The target was the mercuric resistance operon regulatory protein, a bacterial transcription regulator that responds to mercury. Its site was a mostly helical surface with adjoining loops, where aromatic and aliphatic side chains lay among charged ones.

Target sequence: MVIVRISETAQAAGVGVETVRFYERRGLIEQPAKPTFGGHRRYPNETVERIRFIRRSQGIGFSLREIGELLSLRVDPEADCSVALGHTQDKLAEVDRKIASLQAIKAALEVLVQNCPGRGAISKCSIIDALATADESVELA

The binder was a nanobody, which began with this sequence: EVQLVESGGGLVQAGGSLRLSCVASGIYIDTHPVAWYRQPPGNERDWVATIDSEATETADSVKGRFTVSRDNAKNTLYLQMNSLEPEDTATYYCWDLRKGIWGQGTLVTVSS

In silico complex, binder last:
Amino acid sequence: MVIVRISETAQAAGVGVETVRFYERRGLIEQPAKPTFGGHRRYPNETVERIRFIRRSQGIGFSLREIGELLSLRVDPEADCSVALGHTQDKLAEVDRKIASLQAIKAALEVLVQNCPGRGAISKCSIIDALATADESVELA
Amino acid sequence: EVQLVESGGGLVQAGGSLRLSCVASGIYIDTHPVAWYRQPPGNERDWVATIDSEATETADSVKGRFTVSRDNAKNTLYLQMNSLEPEDTATYYCWDLRKGIWGQGTLVTVSS
Repeated sequence: MVIVRISETAQAAGVGVETVRFYERRGLIEQPAKPTFGGHRRYPNETVERIRFIRRSQGIGFSLREIGELLSLRVDPEADCSVALGHTQDKLAEVDRKIASLQAIKAALEVLVQNCPGRGAISKCSIIDALATADESVELA
Repeated sequence: EVQLVESGGGLVQAGGSLRLSCVASGIYIDTHPVAWYRQPPGNERDWVATIDSEATETADSVKGRFTVSRDNAKNTLYLQMNSLEPEDTATYYCWDLRKGIWGQGTLVTVSS
């Protein structure tokens, strides 16, 4: 069994040390016992693979709560793949809603571009005019 | 480039309130866990609170006094700090789990 320090675990998993500590605090990975004679905690190679699973799941858009549920399924001999499918279908629907929102924004920008003659005095710019008349209560990040 | 910029720190009397802000750029905070940490003078950086989607979690030492929230339209994370105590004196940092990126920090000083 390969057992390494937290910094080596973080490096192997492609994350920072604080990310490993964060996952420990959330109970997503197990914190190994401190050595009897002092020194640094030693992490088995399985921790690296678990962090990689967490990172890949986050990359698709799963929340930490959802990832905890997926990790619990992996160790449950009675678990059925249909549970993981359900979580994935819910995530897909969430992603579809975000795509639709971004497509609406894209369509609005296309109209602004399409209505601009591409040159001329800024005082006659259709893009500037459309933006200048926007509702002043609108706030963006 | 991903940046996190904290603001809202300052000097406040014990029992007072402050609201910290962390404005993110280059990354959307609505789909990733983001957190507040603090570093008291001469001490290690301690976890304070995390928000992931709509779920929040706070450290026991500040539970009931501090509330984490976010405004997705402004891509901004907030920390509402109430009933401040001198022990809350620290530099407060915003942290993004996905990229492992820290903000520069904002100093909060609570006087007795």

All structures and binding changes described here were computed, and none was observed experimentally. Residues are numbered sequentially along each chain, without an antibody numbering scheme. Each candidate was made from the best design so far, called the parent, and compared with it.

The first candidate carried L97F and R98S in CDR3. L97 had rested against target T19, F22, Y23 and L64, and both old residues had made backbone hydrogen bonds to target R55. The variant was predicted to bind far worse. It could not be placed reliably on the target, so crowding by the larger ring at 97 was only a possible explanation.

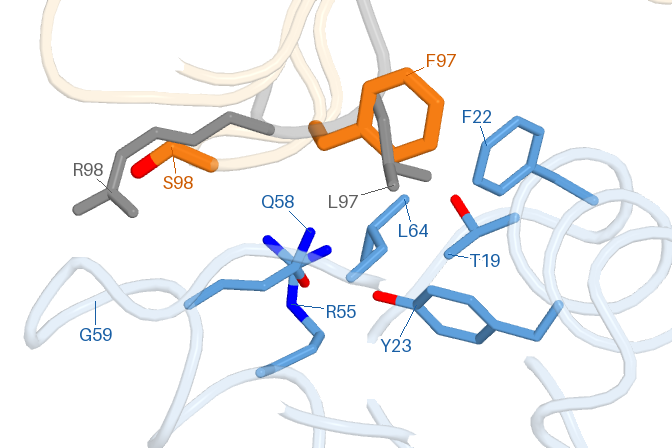
L97F and R98S beside target T19, F22, Y23, R55 and L64, with old side chains gray, new ones orange and target residues blue. The close-ups each come from a single predicted structure, whose polar contacts are dashed; some don't hold up in repeat predictions, and the text doesn't count them.

P33V in CDR1 came with A55Q in CDR2. The proline had touched target L64, while the alanine had no lasting contact. Predicted binding improved over the parent, and both edits were carried forward. V33 reached target F22 as well as L64, and Q55 found no steady partner. Binder E54 gained packing and a hydrogen bond with target S63, though it also approached the like-charged target E66, and L97 lost its backbone bond to target R55. Fuller coverage of the hydrophobic patch by valine was a plausible cause, but neither edit was tested alone.

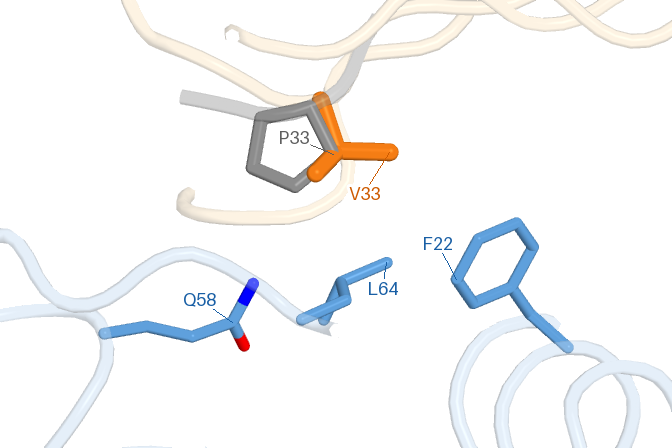
P33V with target F22, Q58 and L64.

T50I and E54M both altered CDR2. T50 had lain against target F22, and E54, though near target E66, had hydrogen-bonded to target S63 and formed a salt bridge with target R65. The computed effect on binding was unfavorable. Isoleucine still met F22, but methionine held no steady contact, suggesting that this edge of the site needed a charged or polar partner.

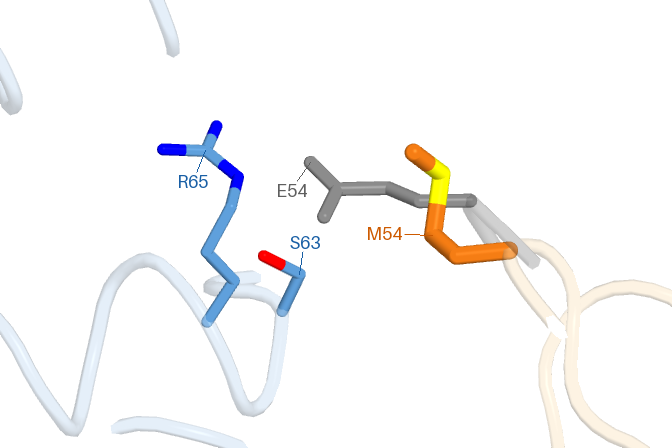
E54M with target S63 and R65.

V33L and T50A changed two neighbors of target F22, of which V33 had also touched target L64. The prediction was a probable impairment of binding. Both new side chains still met F22, but L33 no longer reached L64, and binder E54 moved away from target E66. Leucine may have fitted the patch less well despite its extra length, although the smaller residue at 50 could also have contributed.

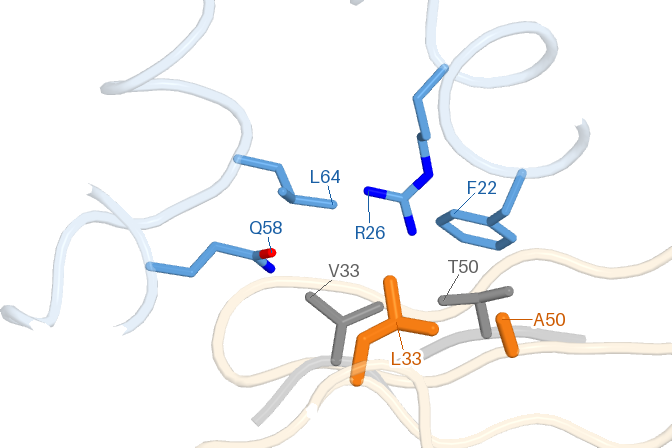
V33L and T50A with target F22, R26, Q58 and L64.

L97H and R98L replaced the leucine lying on target T19, F22 and Y23 and the arginine whose backbone bonded to target R55. Following these edits, predicted binding was reduced. No dependable arrangement of the complex emerged. Histidine, like phenylalanine, put a rigid ring at 97, which hinted at a poor fit without proving one.

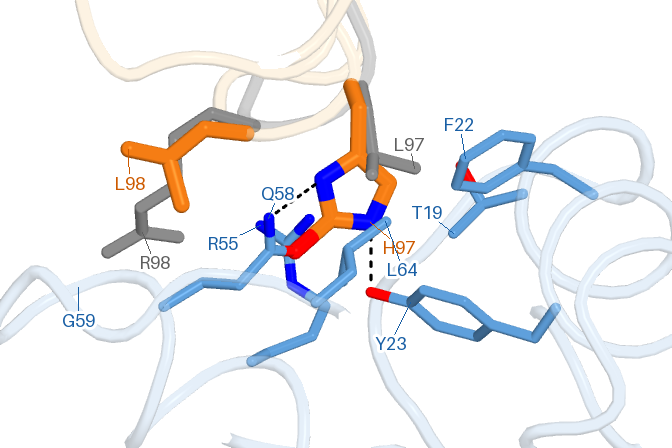
L97H and R98L with target T19, F22, Y23 and R55.

T31S and R98K each exchanged a residue for a close chemical relative. T31 in CDR1 had only grazed target K98, and binder R98 had held target R55 through its backbone. The variant was expected to bind about as well as the parent, which was retained. S31 made no steady contact, the new lysine kept the backbone bond, and L97 regained its own bond to R55. A main-chain interaction could reasonably survive the exchange of one long cation for another.

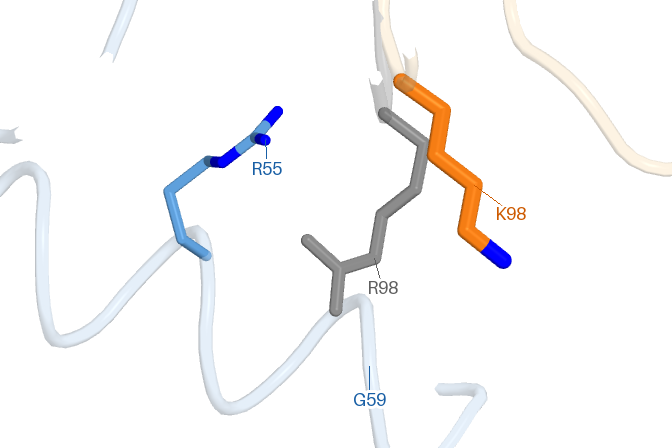
R98K with target R55 and G59.

D30T in CDR1 was paired with W95T in CDR3. D30 had no regular partner, whereas W95 had spread across target E18, T19 and F22. Modelled binding deteriorated relative to the parent. Neither threonine engaged the target. Binder Y37 lost its hydrogen bond to target E18, and L97 traded packing on target T19 and Y23 for contact with E18 and a backbone bond to T19, while R98 settled against target Q58. These shifts apparently could not make up for the broad indole surface.

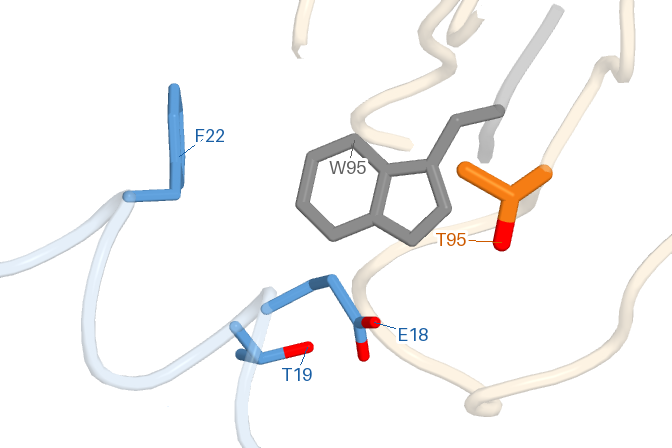
W95T with target E18, T19 and F22.

V33L was next combined with E54W. The valine had covered target F22 and L64, and the glutamate had engaged target S63 and R65. The predicted effect on binding was strongly unfavorable, and no trustworthy pose was found. A bulky neutral ring could not have kept the salt bridge, but its share of the loss could not be separated from that of the leucine.

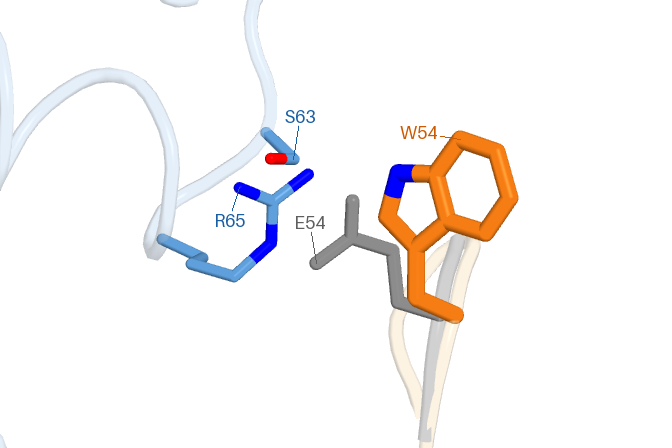
E54W with target S63 and R65, the variant laid onto the parent's pose.

T31Y and R98N replaced the threonine that had brushed target K98 and the arginine bonded through its main chain to target R55. The prediction was a probable wash, and the parent was kept. Y31 lay against target G61 and K98, N98 preserved the backbone bond, and binder L97 recovered its bond to R55. The added contacts brought no evident gain, perhaps because they were peripheral or were offset by the change at 98.

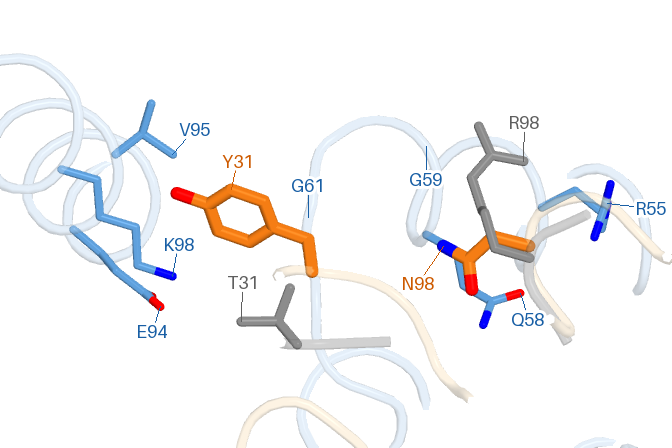
T31Y and R98N with target R55, Q58, G59, G61 and K98.

V33I and L97F enlarged two hydrophobic side chains that had shared target F22, with V33 also touching target L64 and L97 also touching target T19 and Y23. After these edits, computed binding was sharply reduced. The geometry of the complex was too uncertain to interpret, though the result was consistent with limited room around F22.

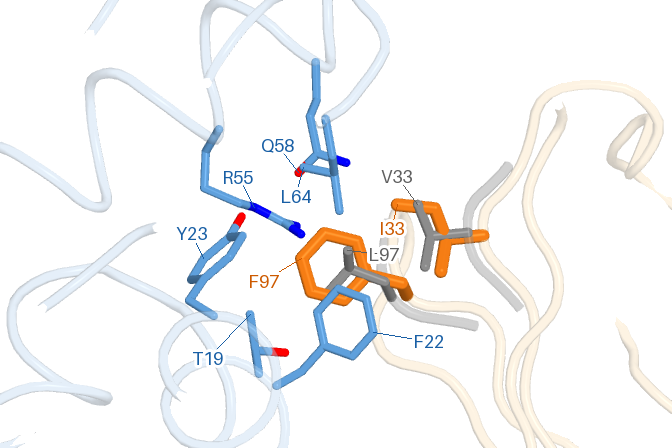
V33I and L97F with target T19, F22, Y23 and L64.

Another candidate joined T31S to D52T in CDR2. T31 had made only glancing contact with target K98, while D52 had formed a salt bridge with target R26. This variant was predicted to bind far worse, and its position on the target remained unresolved. Since T31S had been tolerated alongside R98K, removal of the carboxylate facing R26 was the likelier cause.

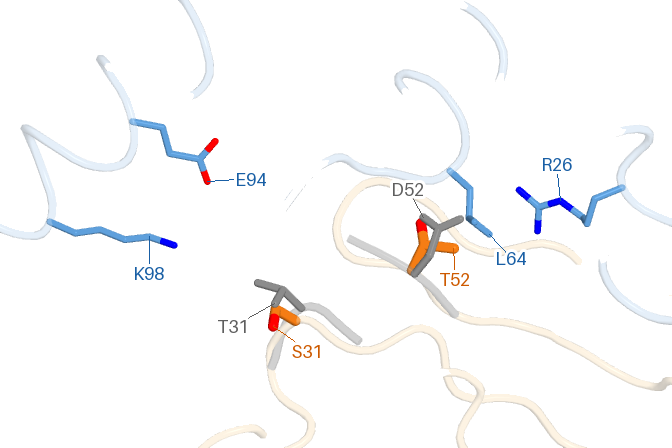
D52T and T31S with target R26, L64, E94 and K98.

V33L and W95K replaced the valine on target F22 and L64 and the tryptophan on target E18, T19 and F22. Modelled binding fell far below that of the parent, with no reliable structure to inspect. Lysine could in principle have paired with E18, but a flexible charged chain was probably a poor substitute for the flat indole. The leucine, present only in candidates that had lost ground, may have added to the cost.

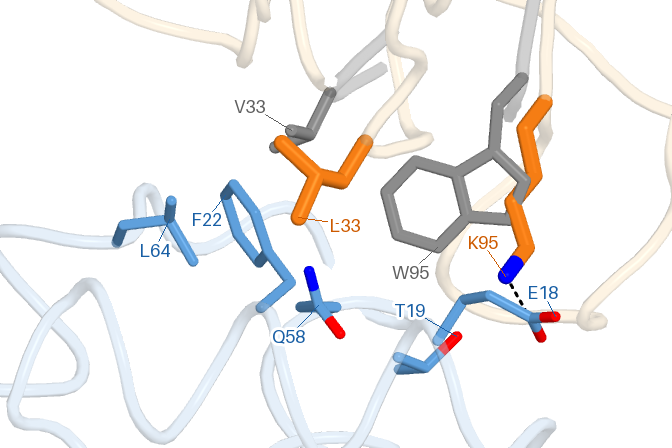
V33L and W95K with target E18, T19, F22 and L64.

L97Q and R98F changed adjacent residues of CDR3. The leucine had covered target T19, F22 and Y23, and the arginine had offered its backbone to target R55. The computed effect on binding was favorable, and this candidate became the parent. Q97 still lay on T19 and F22, and added hydrogen bonds to target Y23 and Q58 and a backbone bond to T19. F98 kept the main-chain bond and rested against target R55, Q58 and G59. Elsewhere, binder T50 lost its packing on F22, and E54 drew back from target S63 and E66. Glutamine seemed to satisfy the polar groups bordering the patch while phenylalanine covered neighboring helical surface, but their separate contributions were unknown.

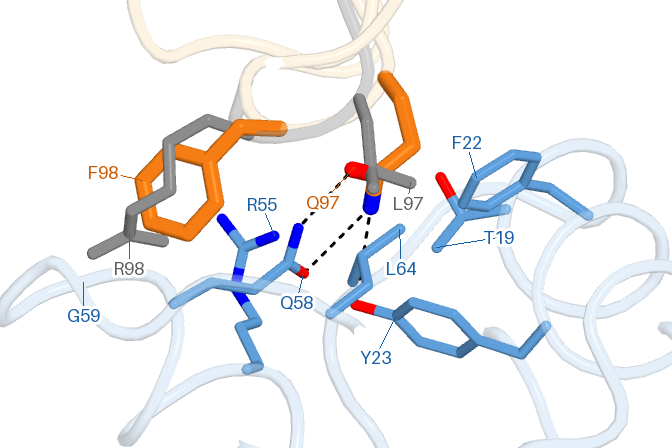
L97Q and R98F with target T19, F22, Y23, R55, Q58 and G59.

E57D in CDR2 was combined with W95A. The glutamate had lightly touched target R25 and R26, and the tryptophan had lain over target E18, T19 and F22. A severe impairment of binding was predicted, and the complex could not be modelled with confidence. Every replacement of W95 had now accompanied a loss, which pointed to the importance of its large ring, although each had come with a second edit.

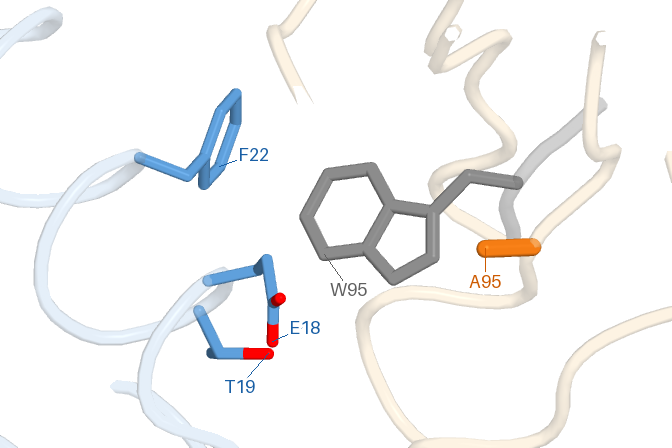
W95A with target E18, T19 and F22.

Q55D and F98D introduced two aspartates. Binder Q55 had just reached target R26, and F98 had covered target R55, Q58 and G59. Following the edits, predicted binding was reduced. D55 had no lasting partner, and D98 kept only the backbone bond to R55. Binder Q97 lost its backbone bond to target T19 but packed against target Y23, and T50 returned to target F22. Neither acid formed a salt bridge with the nearby arginines, so there was apparently little to repay the lost aromatic packing.

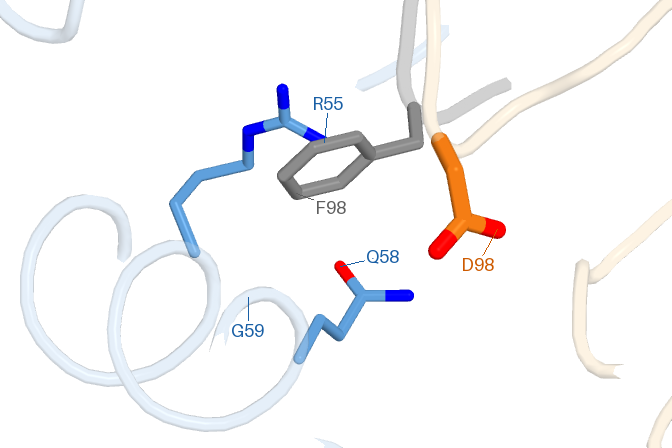
F98D with target R55, Q58 and G59.

T31I came with E57K. In this parent T31 had no steady contact, and E57 sat at the fringe of target R25 and R26. The variant was expected to bind worse. I31 stayed unengaged, and K57 only skimmed R25. So small a change in contacts explained little, but a positive charge beside two arginines was plausibly repulsive.

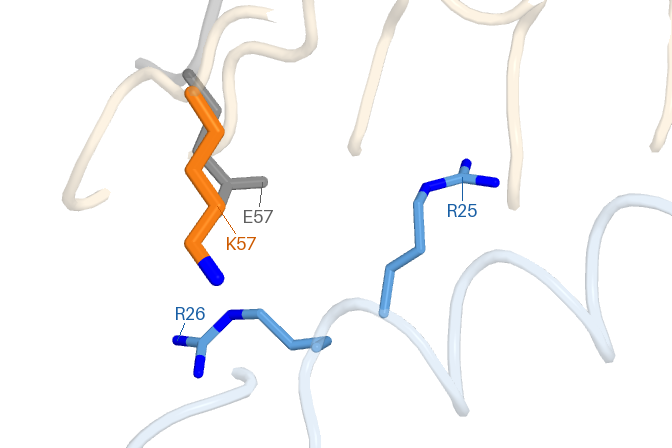
E57K with target R25 and R26.

H32S in CDR1 and G100E in CDR3 altered two residues that had made no consistent contact with the target. Predicted binding improved over the parent, and both edits were carried forward. S32 remained without a partner, but E100 packed against target V15 and hydrogen-bonded to target T19 and the backbone of target G16. Binder Q97 gave up its own contacts with T19. The carboxylate probably suited this junction of loop and helix, where backbone amides are often free to donate hydrogen bonds, though an indirect benefit from the serine could not be excluded.

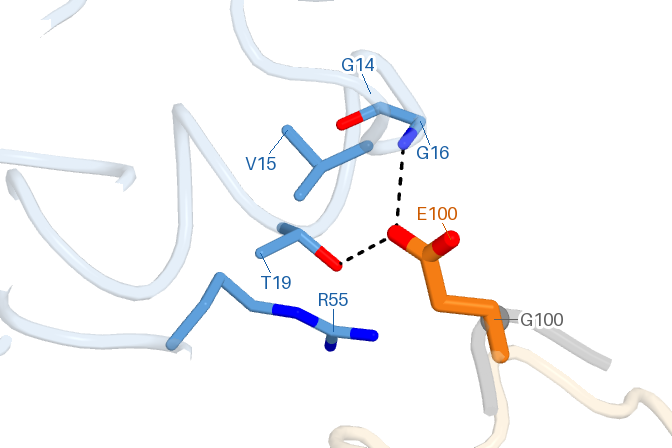
G100E with target G14, V15, G16, T19 and R55.

D52N was paired with Q97L, which restored the starting residue at 97. D52 had formed a salt bridge with target R26, and Q97 had touched target F22 and hydrogen-bonded to target Y23 and Q58. The computed effect on binding was strongly unfavorable. N52 scarcely reached R26, and L97 resumed its packing on target T19, F22 and Y23 and its backbone bond to target R55. Binder E100 gained a salt bridge with R55, while F98 lost its packing there. Losing both the ion pair at 52 and the glutamine's hydrogen bonds probably outweighed the new contacts.

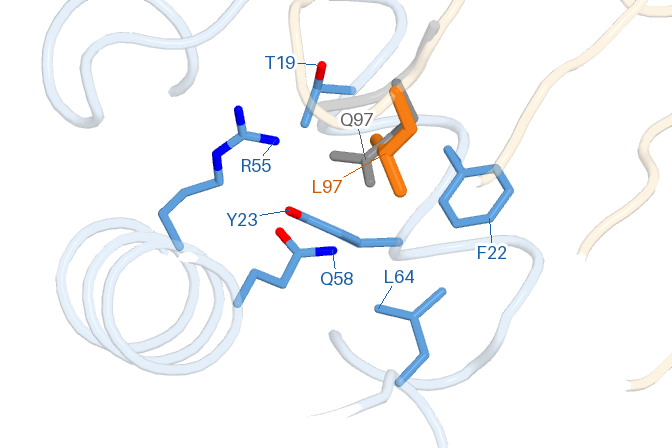
Q97L with target T19, F22, Y23, R55 and Q58.

The best design overall was therefore the candidate that added H32S and G100E to the earlier P33V, A55Q, L97Q and R98F. It was predicted to bind far better than the starting nanobody, and its interface was modelled with moderate confidence.

Final sequence: EVQLVESGGGLVQAGGSLRLSCVASGIYIDTSVVAWYRQPPGNERDWVATIDSEQTETADSVKGRFTVSRDNAKNTLYLQMNSLEPEDTATYYCWDQFKEIWGQGTLVTVSS

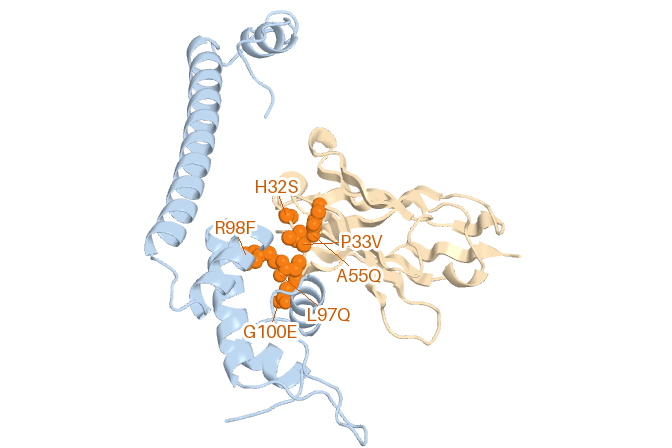
The whole final complex, with the target pale blue, the binder pale orange and the side chains that differ from the start shown as orange spheres.

Taken together, the predictions favored a closely fitted hydrophobic center around target F22, bordered by polar partners. Valine at binder position 33 spanned target F22 and L64, and tryptophan at 95 covered target E18, T19 and F22. The preferred pair further along CDR3 was glutamine at 97, able to bond to target Y23 and Q58, and phenylalanine at 98, lying on target R55, Q58 and G59. Framework residues Y37 and W102 met target E18 and W47 met target R25, but these were never varied.

Around that center, the predictions favored acids with definite partners: binder D52 and E57 facing target R26, E54 facing target R65, and E100 bonding to target G16 and T19. They disfavored replacing W95, enlarging V33, placing a ring at 97 or an aspartate at 98, removing the charge at 52 or 54, and reversing it at 57. Position 31 offered no clear gain. Because every candidate carried two edits, these preferences remained inferences, firmest where different substitutions at one position pointed the same way.